The starting design is a nanobody that sits with all three CDR loops against a GNAT family N-acetyltransferase. CDR1 and CDR2 lie mainly along helices and a loop of the target, while CDR3 reaches toward its strands. Every structure and outcome here is a computer prediction, not a measurement.

Target sequence: MEIRRLPATAAAAERYARALWLPYHRDLAAAVEAHALADRPDEELIAAEAEFRLDLLREDADRRLWVVAVDPEVAPADVDSEALDPESPDPEAPAPVGVPDPDRGLVAFVSTSVDACPEVFDRLDRLVVGDIYVDESYRGTGLADQLLERAAADAREQGCDELRLDVDVDNERATAFYEKRGFEPYRKQLTREVE

Starting nanobody: QVQLQESGGGLVQPGGSLRLSCAASGFKLRFYNMSWVRQAPGEGREWVSYISGDGLIYYYADSVKGRFTIARDNVKNTLYLLMDSLKSDDTAVYYCARSYTDNPGGYLLGTLDVWGQGTQVTVSS

Computed backbone of the complex, before any changes:
């Protein structure tokens, strides 16, 4: 199995949109009432997202997608996620870029983007972990951990000191997952009803 | 510099219509998730509507579903809120806002990083 940075090509964007983006947003729309996906045929959604994604990846090299491809002959229970990210990747090696082997299935991704410090402030840049998705059949196999390690490596490659993400305070499972992996609360949003 | 500027607010009678505009400068609107948020006098901010950069993911608060439509014009770099069948409860200052990530999920509403100064909408007979 392999993890790759998605290249800014039409073929790669289409494969991502079909195999990962659409299933992810279908799952999210079913699970989160506020999330609505446009009511269009799948092929139209895929084409529109692929076009948008290609343009975004070409426009902003600091916004990246990292995809996991697996051998379809290996059962999900037999996946060795630690084979994706040897314990100490060479920090000077270039990030693995390229369309994964077309004979492999895409099963997970993470998006990353640079949150550059505004010039008027004196903090370091942060890497934002955006979407993270693992196909249902592959959940609990450690792929999400490997994607976070890939994001950490991306942060080092892009000169960022830390990872940042947002999680809903009511999402106790996600909060526990990230805290176990070294994330700490940095900022809270507070609300008050007004009668 | 990155800026958002709302316009199109005003006084309108109940049942009337209004179109709000939000002109973006210093960044390309098409690559960001965009929201409309409103604040009535003495109340907290309410997330009214949202549209993703690709235009495929959107949200409307229950209070405005079927009456309001979010839209973007990437050529003019402008976000719109089309408001129909206005009610007195729609009286508020309306803000457009940008998400600093491209996450389309509702649970990430706190990711809004650039805000306009707001435009007043008043629905009164």
């Amino acid at each position: 199995m392999e993890i790759r940075r998605l290249p800014a090509t039409a073929a790669a964007a289409e494969r991502y949109a079909r195999a990962l983006w659409l299933p992810y947003h279908r799952d999210l729309a079913a699970a989160v009432e506020a999330h609505a996906l446009a009511d269009r045929p799948d092929e139209e959604l895929i084409a529109a997202e692929a076009e948008f994604r290609l343009d975004l990846l070409r426009e902003d090299a600091d916004r990246r997608l990292w995809v996991v491809a697996v051998d379809p002959e290996v059962a999900p229970a037999d996946v060795d996620s630690e084979a994706l990210d040897p314990e100490s990747p060479d920090p000077e090696a270039p990030a693995p870029v390229g369309v994964p082997d077309p004979d492999r299935g895409l099963v997970a991704f993470v998006s990353t983007s640079v949150d550059a410090c505004p010039e008027v402030f004196d903090r370091l840049d942060r890497l934002v972990v955006g979407d993270i998705y693992v196909d249902e059949s592959y959940r609990g196999t450690g792929l999400a951990d490997q994607l976070l390690e890939r994001a950490a490596a991306d942060a080092r490659e892009q000169g960022c000191d830390e990872l940042r993400l947002d999680v809903d305070v009511d999402n106790e499972r996600a909060t526990a997952f990230y805290e176990k992996r070294g994330f700490e609360p940095y900022r809270k949003q507070l609300t008050r009803e007004v009668e | 510099q990155v800026q958002l500027q709302e316009s199109g607010g005003g006084l309108v009678q109940p049942g009337g219509s209004l179109r709000l505009s939000c002109a973006a400068s210093g960044f390309k609107l098409r690559f960001y998730n965009m929201s409309w948020v409103r604040q009535a006098p003495g109340e907290g901010r309410e997330w009214v509507s949202y549209i993703s950069g690709d235009g495929l993911i959107y949200y409307y608060a229950d209070s405005v579903k079927g009456r309001f439509t979010i839209a973007r014009d990437n050529v003019k770099n402008t976000l719109y809120l089309l408001m129909d069948s206005l009610k007195s409860d729609d009286t508020a200052v309306y803000y457009c806002a940008r998400s600093y990530t491209d996450n389309p999920g509702g649970y990430l509403l706190g990711t809004l990083d650039v805000w306009g100064q707001g435009t007043q909408v008043t629905v009164s007979s």

Numbering runs sequentially along each chain and follows no antibody scheme. In CDR1, Lys28 and Arg30 form salt bridges with target Glu59 and Asp55. In CDR2, Leu56 nestles beside target Trp21, and Ile57 lies against target His25, His35 and Leu37. Each mutant is made from and compared with the incumbent, the best design so far.

The first mutant combines Phe31 to Tyr, Gly53 to Glu and Tyr107 to His, one in each CDR. Phe31 rests on target Asp55, Leu56 and Glu59, Gly53 grazes target Phe52, and Tyr107 meets target Asp168. Predicted affinity decreases sharply. No reliable pose emerges, and although glutamate may crowd Phe52, the blame cannot be assigned.

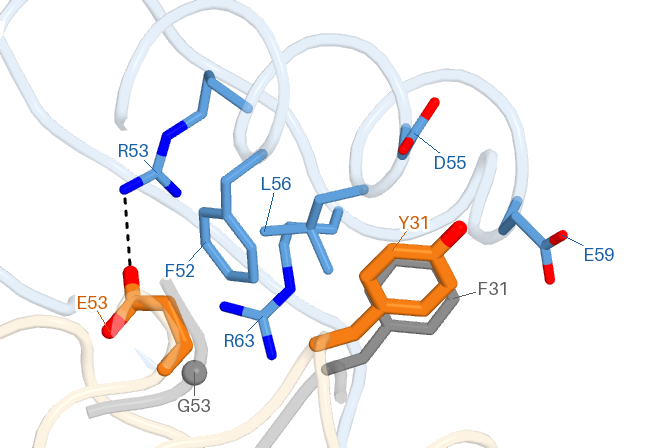
Phe31 to Tyr and Gly53 to Glu near target Phe52, Asp55 and Glu59, with old side chains gray, new ones orange and target residues blue. Here and below, any dashes link polar atoms that lie close in one sampled model; some don't hold up in repeat predictions, and the text doesn't count them.

Asp54 to Met and Tyr58 to Asn in CDR2 come with Asp102 to Trp in CDR3. Asp54 touches target Phe52 near the like-charged Glu49, Tyr58 shares a backbone hydrogen bond with target Ala36, and Asp102 pairs with target Arg53. The modelled interaction gets much weaker, and the binder has no clear placement. Exchanging a salt bridge for a bulky ring is one possible cause.

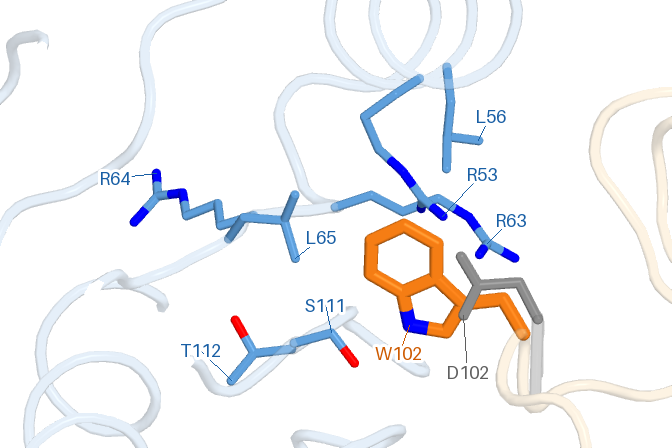
Asp102 to Trp beside target Arg53, Leu56 and Arg63.

Arg30 to Ile and Tyr100 to Glu alter the partner of target Asp55 and a CDR3 ring that lies on target Val128 and hydrogen-bonds to Asp166. A large decrease in predicted affinity follows, leaving the pose uncertain. Isoleucine cannot keep the salt bridge, and glutamate may be repelled by Asp166.

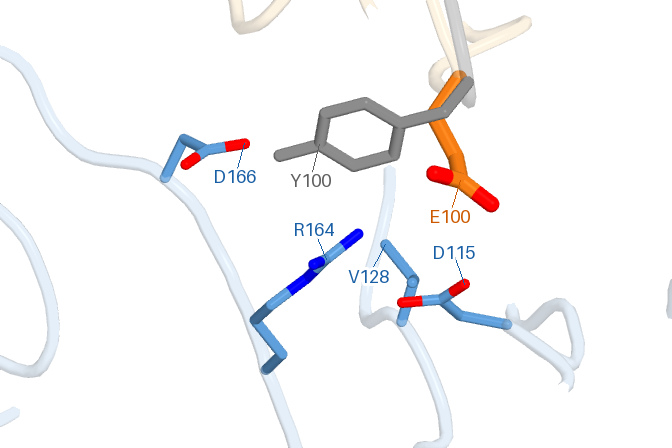
Tyr100 to Glu, overlaid on the incumbent's pose, near target Val128 and Asp166.

Binder Leu56 to Phe is tested alone. The leucine fits among target Trp21, Leu45, Ala48 and Glu49, its backbone bonded to that of Ala38. This makes the modelled interaction far weaker. No dependable contacts can be read, but the hollow probably cannot accept a larger, flat ring.

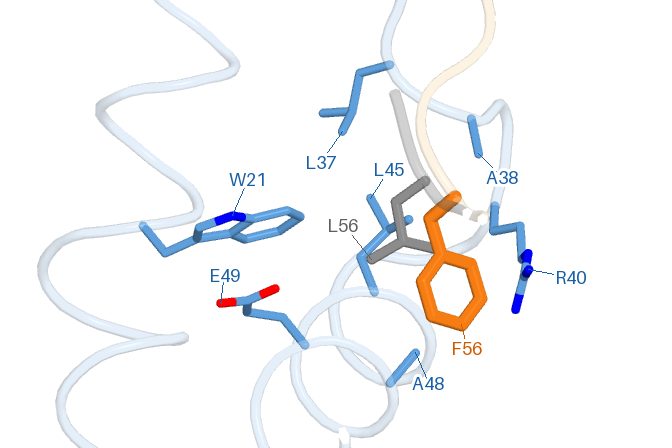
Leu56 to Phe, overlaid on the incumbent's pose, among target Trp21, Leu45 and Ala48.

Gly110 to Leu adds a side chain where CDR3 just brushes target Gln189. Predicted affinity is essentially unchanged, and the incumbent stays. Leucine does settle against Gln189, but a hydrocarbon presumably gains little from so polar a neighbour.

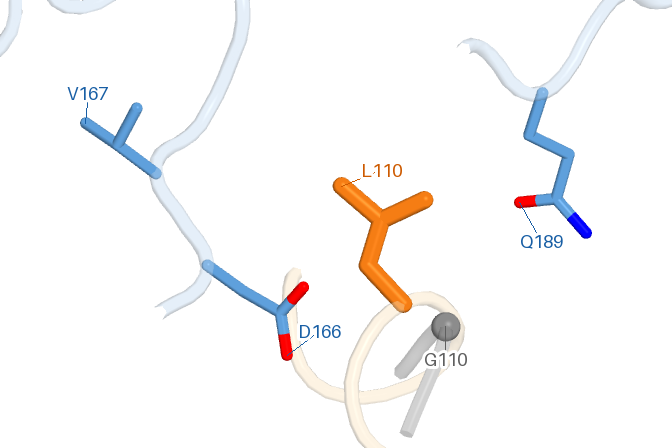
Gly110 to Leu near target Asp166, Val167 and Gln189.

Another mutant joins Leu56 to Phe with Tyr100 to Asn and Gly110 to Ser, at positions facing target Trp21, Val128 and Gln189 respectively. The result is a much weaker modelled interaction with no settled pose. The phenylalanine, damaging on its own, could account for this.

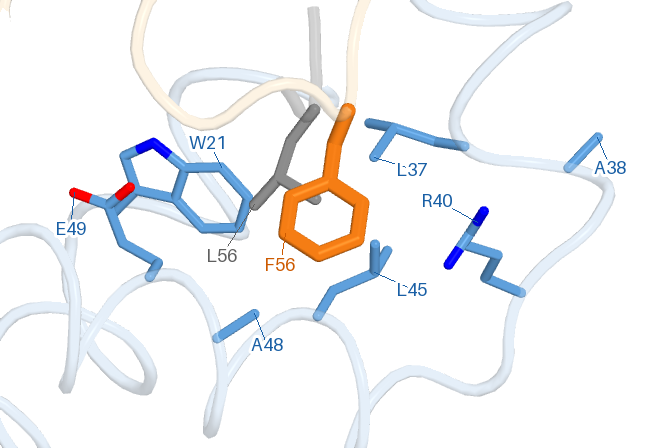
Leu56 to Phe with target Trp21, Ala38 and Leu45.

Asp54 to Ile, Tyr100 to Asp and Gly110 to Tyr change the acid near target Glu49, the ring on target Val128 and the glycine by target Gln189. Predicted affinity decreases. In a shifted pose, Ile54 meets target Trp21 and Phe52, and Tyr110 makes a backbone hydrogen bond to Gln189. However, Asp100 keeps neither of the tyrosine's contacts, CDR1 releases target Arg63, and binder Leu56 leaves Trp21. These losses seem to outweigh the gains.

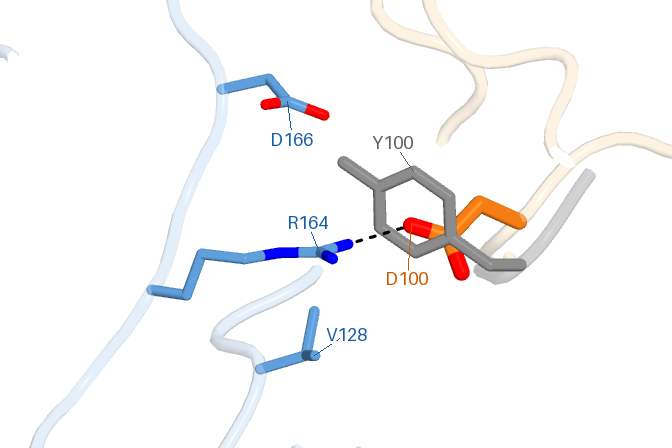
Tyr100 to Asp near target Val128, Arg164 and Asp166.

Asn103 to Ser and Gly105 to Leu involve lightly engaged CDR3 residues: the asparagine skims target Asp131, and the glycine target Leu28 and His35. The modelled interaction gets stronger, and this mutant becomes the incumbent. The pose shifts, placing Ser103 on target Gly130 and Leu105 across target Asp166, Val167 and Asp168. Binder Gly110 gains a backbone hydrogen bond to target Arg187, while Asp102 exchanges target Arg53 for Arg63. Fuller packing of CDR3 is the likely benefit, though neither replacement can be credited alone.

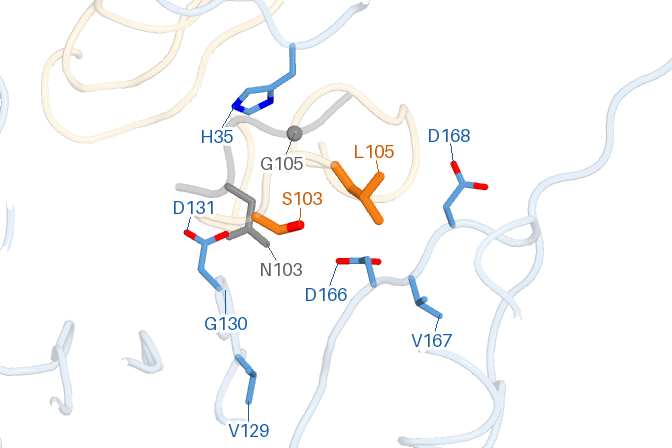
Asn103 to Ser and Gly105 to Leu with target Gly130, Asp131, Asp166 and Val167.

Asp54 to Lys, Leu56 to Ala and Pro104 to Ser follow. The original residues touch, in turn, target Phe52, the Trp21 hollow, and Leu28 with His35. Predicted affinity decreases steeply, and no convincing pose remains. Any attraction between lysine and target Glu49 probably cannot repay the loss of two nonpolar contacts.

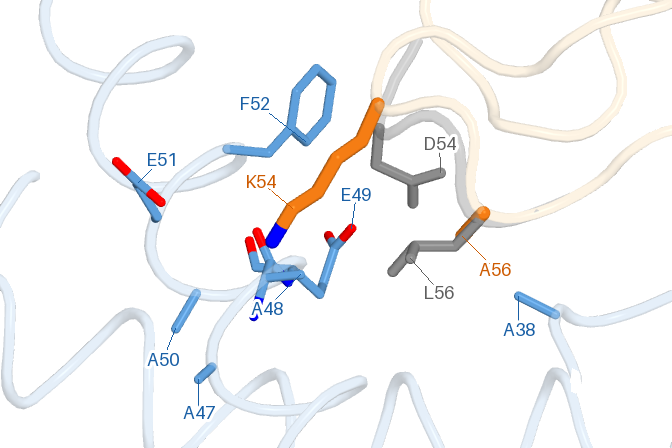
Leu56 to Ala and Asp54 to Lys, overlaid on the incumbent's pose, near target Ala48, Glu49 and Phe52.

Gly53 to Glu is paired with Thr101 to Ser. The glycine lies at the edge of target Phe52, and the CDR3 threonine lightly touches target Val128, Val129, Gly130 and Asp166. The modelled interaction gets far weaker, with the placement unresolved. Glu53, shared with the first mutant, is the likelier culprit, perhaps for lack of room.

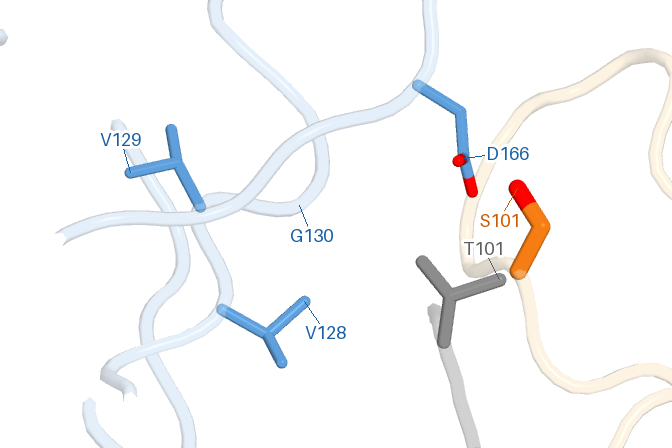
Thr101 to Ser beside target Val128, Val129 and Gly130.

Gly53 to Asn and Asp102 to Trp change the same glycine and the acid now paired with target Arg63. Predicted affinity falls a long way, and the pose is again doubtful. Crowding at position 53 or the missing salt bridge could be responsible.

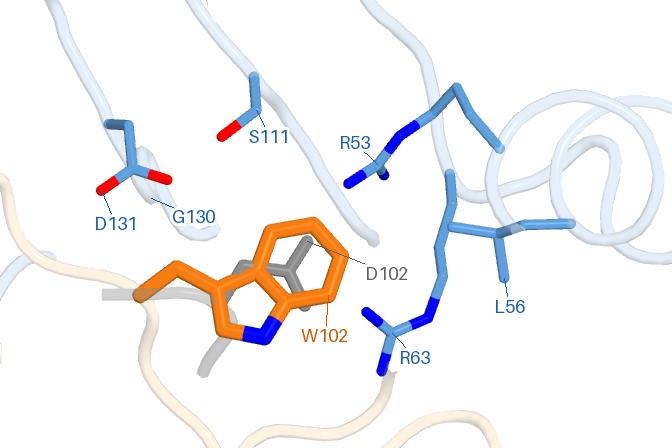
Asp102 to Trp near target Arg53, Arg63 and Asp131.

Pro104 to Phe is a single replacement at the CDR3 contact with target Leu28 and His35. Predicted affinity increases, and the replacement is carried forward. Phe104 keeps both neighbours, reaches target Val32 and makes a backbone hydrogen bond to target Asp131. The ring probably covers more nonpolar surface, and removing proline frees a backbone NH to act as a donor.

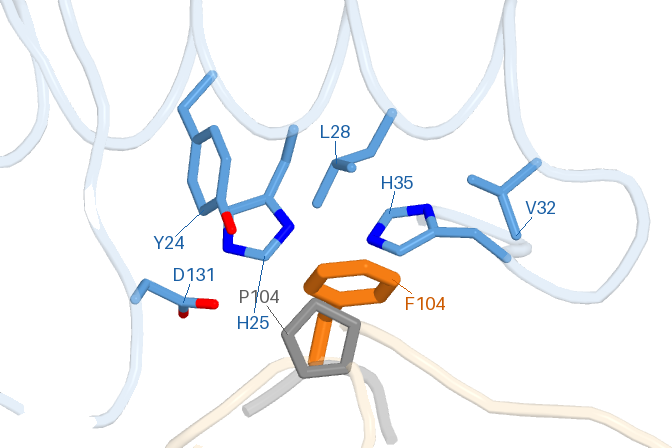
Pro104 to Phe among target Leu28, Val32, His35 and Asp131.

Binder Leu56 to Trp returns to the hollow lined by target Trp21, Leu45 and Ala48. The modelled interaction is greatly weakened and yields no trustworthy pose. As with phenylalanine, the ring appears too large for the site.

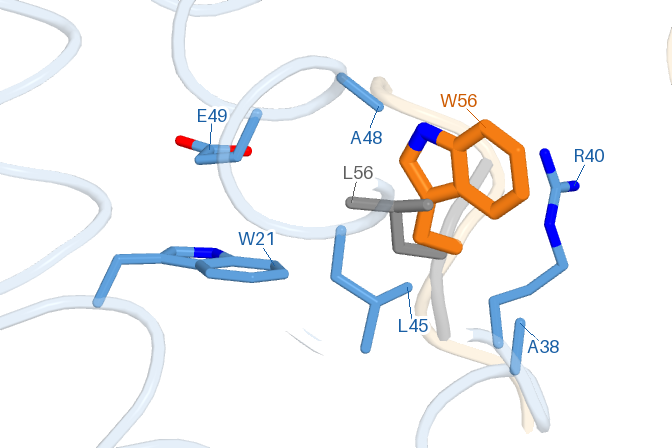
Leu56 to Trp with target Trp21, Leu45 and Ala48.

Phe31 to Leu, Asp54 to Asn and Tyr59 to Phe arrive together. Phe31 now spans target Phe52, Asp55, Leu56 and Glu59, Asp54 remains near target Glu49, and Tyr59 in CDR2 rests on target Ala34. A stronger modelled interaction makes this the incumbent. Leu31 keeps all those neighbours but Phe52, Phe59 stays on Ala34, and Asn54 hydrogen-bonds to Glu49, although binder Tyr58 loses its backbone bond. Turning a repulsion into a hydrogen bond is a plausible explanation, but no mutant isolates it.

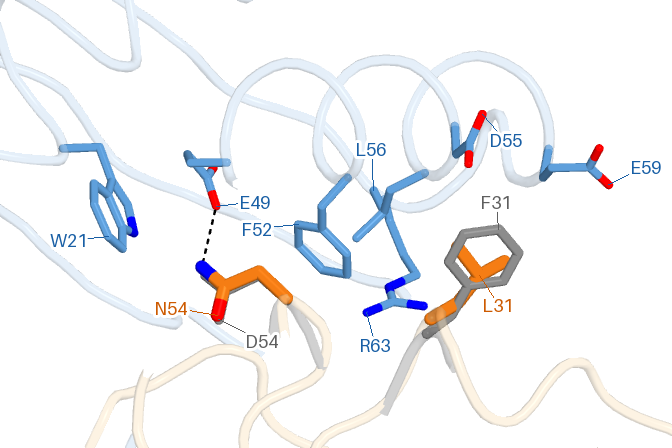
Phe31 to Leu and Asp54 to Asn along target Glu49, Phe52, Asp55 and Glu59.

Arg30 to Phe, Leu31 to Trp and Tyr100 to Gly replace an arginine bridging target Asp55 and Glu59, the leucine on that same helix, and the tyrosine on target Val128 and Asp166. Predicted affinity decreases greatly. Trp31 hydrogen-bonds to Asp55, but Phe30 and Gly100 hardly reach the target, and binder Lys28 also loses its salt bridge. The lost charge pairs and tyrosine contacts probably both matter.

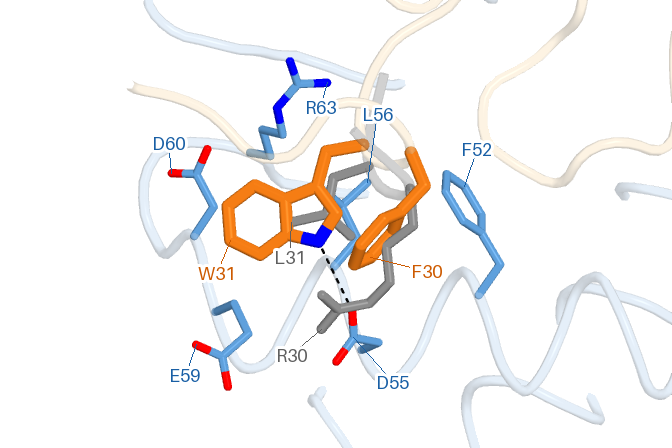
Arg30 to Phe and Leu31 to Trp near target Phe52, Asp55 and Glu59.

The best design therefore carries Phe31 to Leu, Asp54 to Asn, Tyr59 to Phe, Asn103 to Ser, Pro104 to Phe and Gly105 to Leu. Its predicted affinity is far above that of the start, and its interface is modelled with confidence.

Final nanobody: QVQLQESGGGLVQPGGSLRLSCAASGFKLRLYNMSWVRQAPGEGREWVSYISGNGLIYFYADSVKGRFTIARDNVKNTLYLLMDSLKSDDTAVYYCARSYTDSFLGYLLGTLDVWGQGTQVTVSS

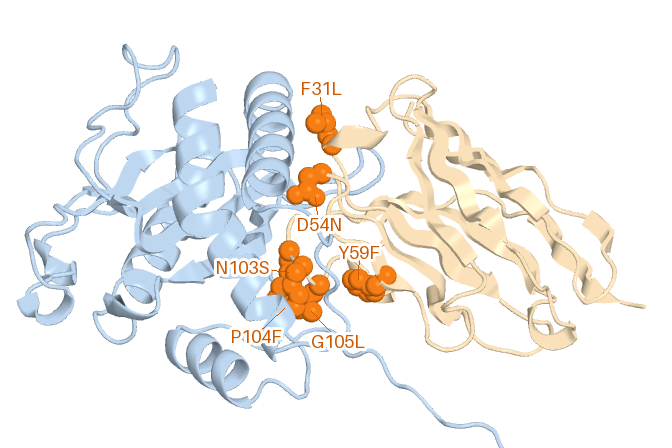
The final complex, with the target pale blue, the binder pale orange and side chains that differ from the start as orange spheres.

Against this target, the predictions favor positive side chains at binder positions 28 and 30, facing target Asp55 and Glu59, with a moderately sized nonpolar residue at 31. In CDR2 they favor leucine at 56, nonpolar packing at 57 and 59 and, more tentatively, glycine at 53 and a neutral hydrogen-bonding residue at 54. In CDR3 they favor tyrosine at 100, an acid at 102 for target Arg63, a small polar residue at 103, and hydrophobic side chains at 104 and 105, with Phe104 the best-supported gain. The clearest thing to avoid is an aromatic ring at binder position 56. Mutants that remove Gly53, Tyr100 or a salt-bridging residue also fare poorly, though always alongside other replacements.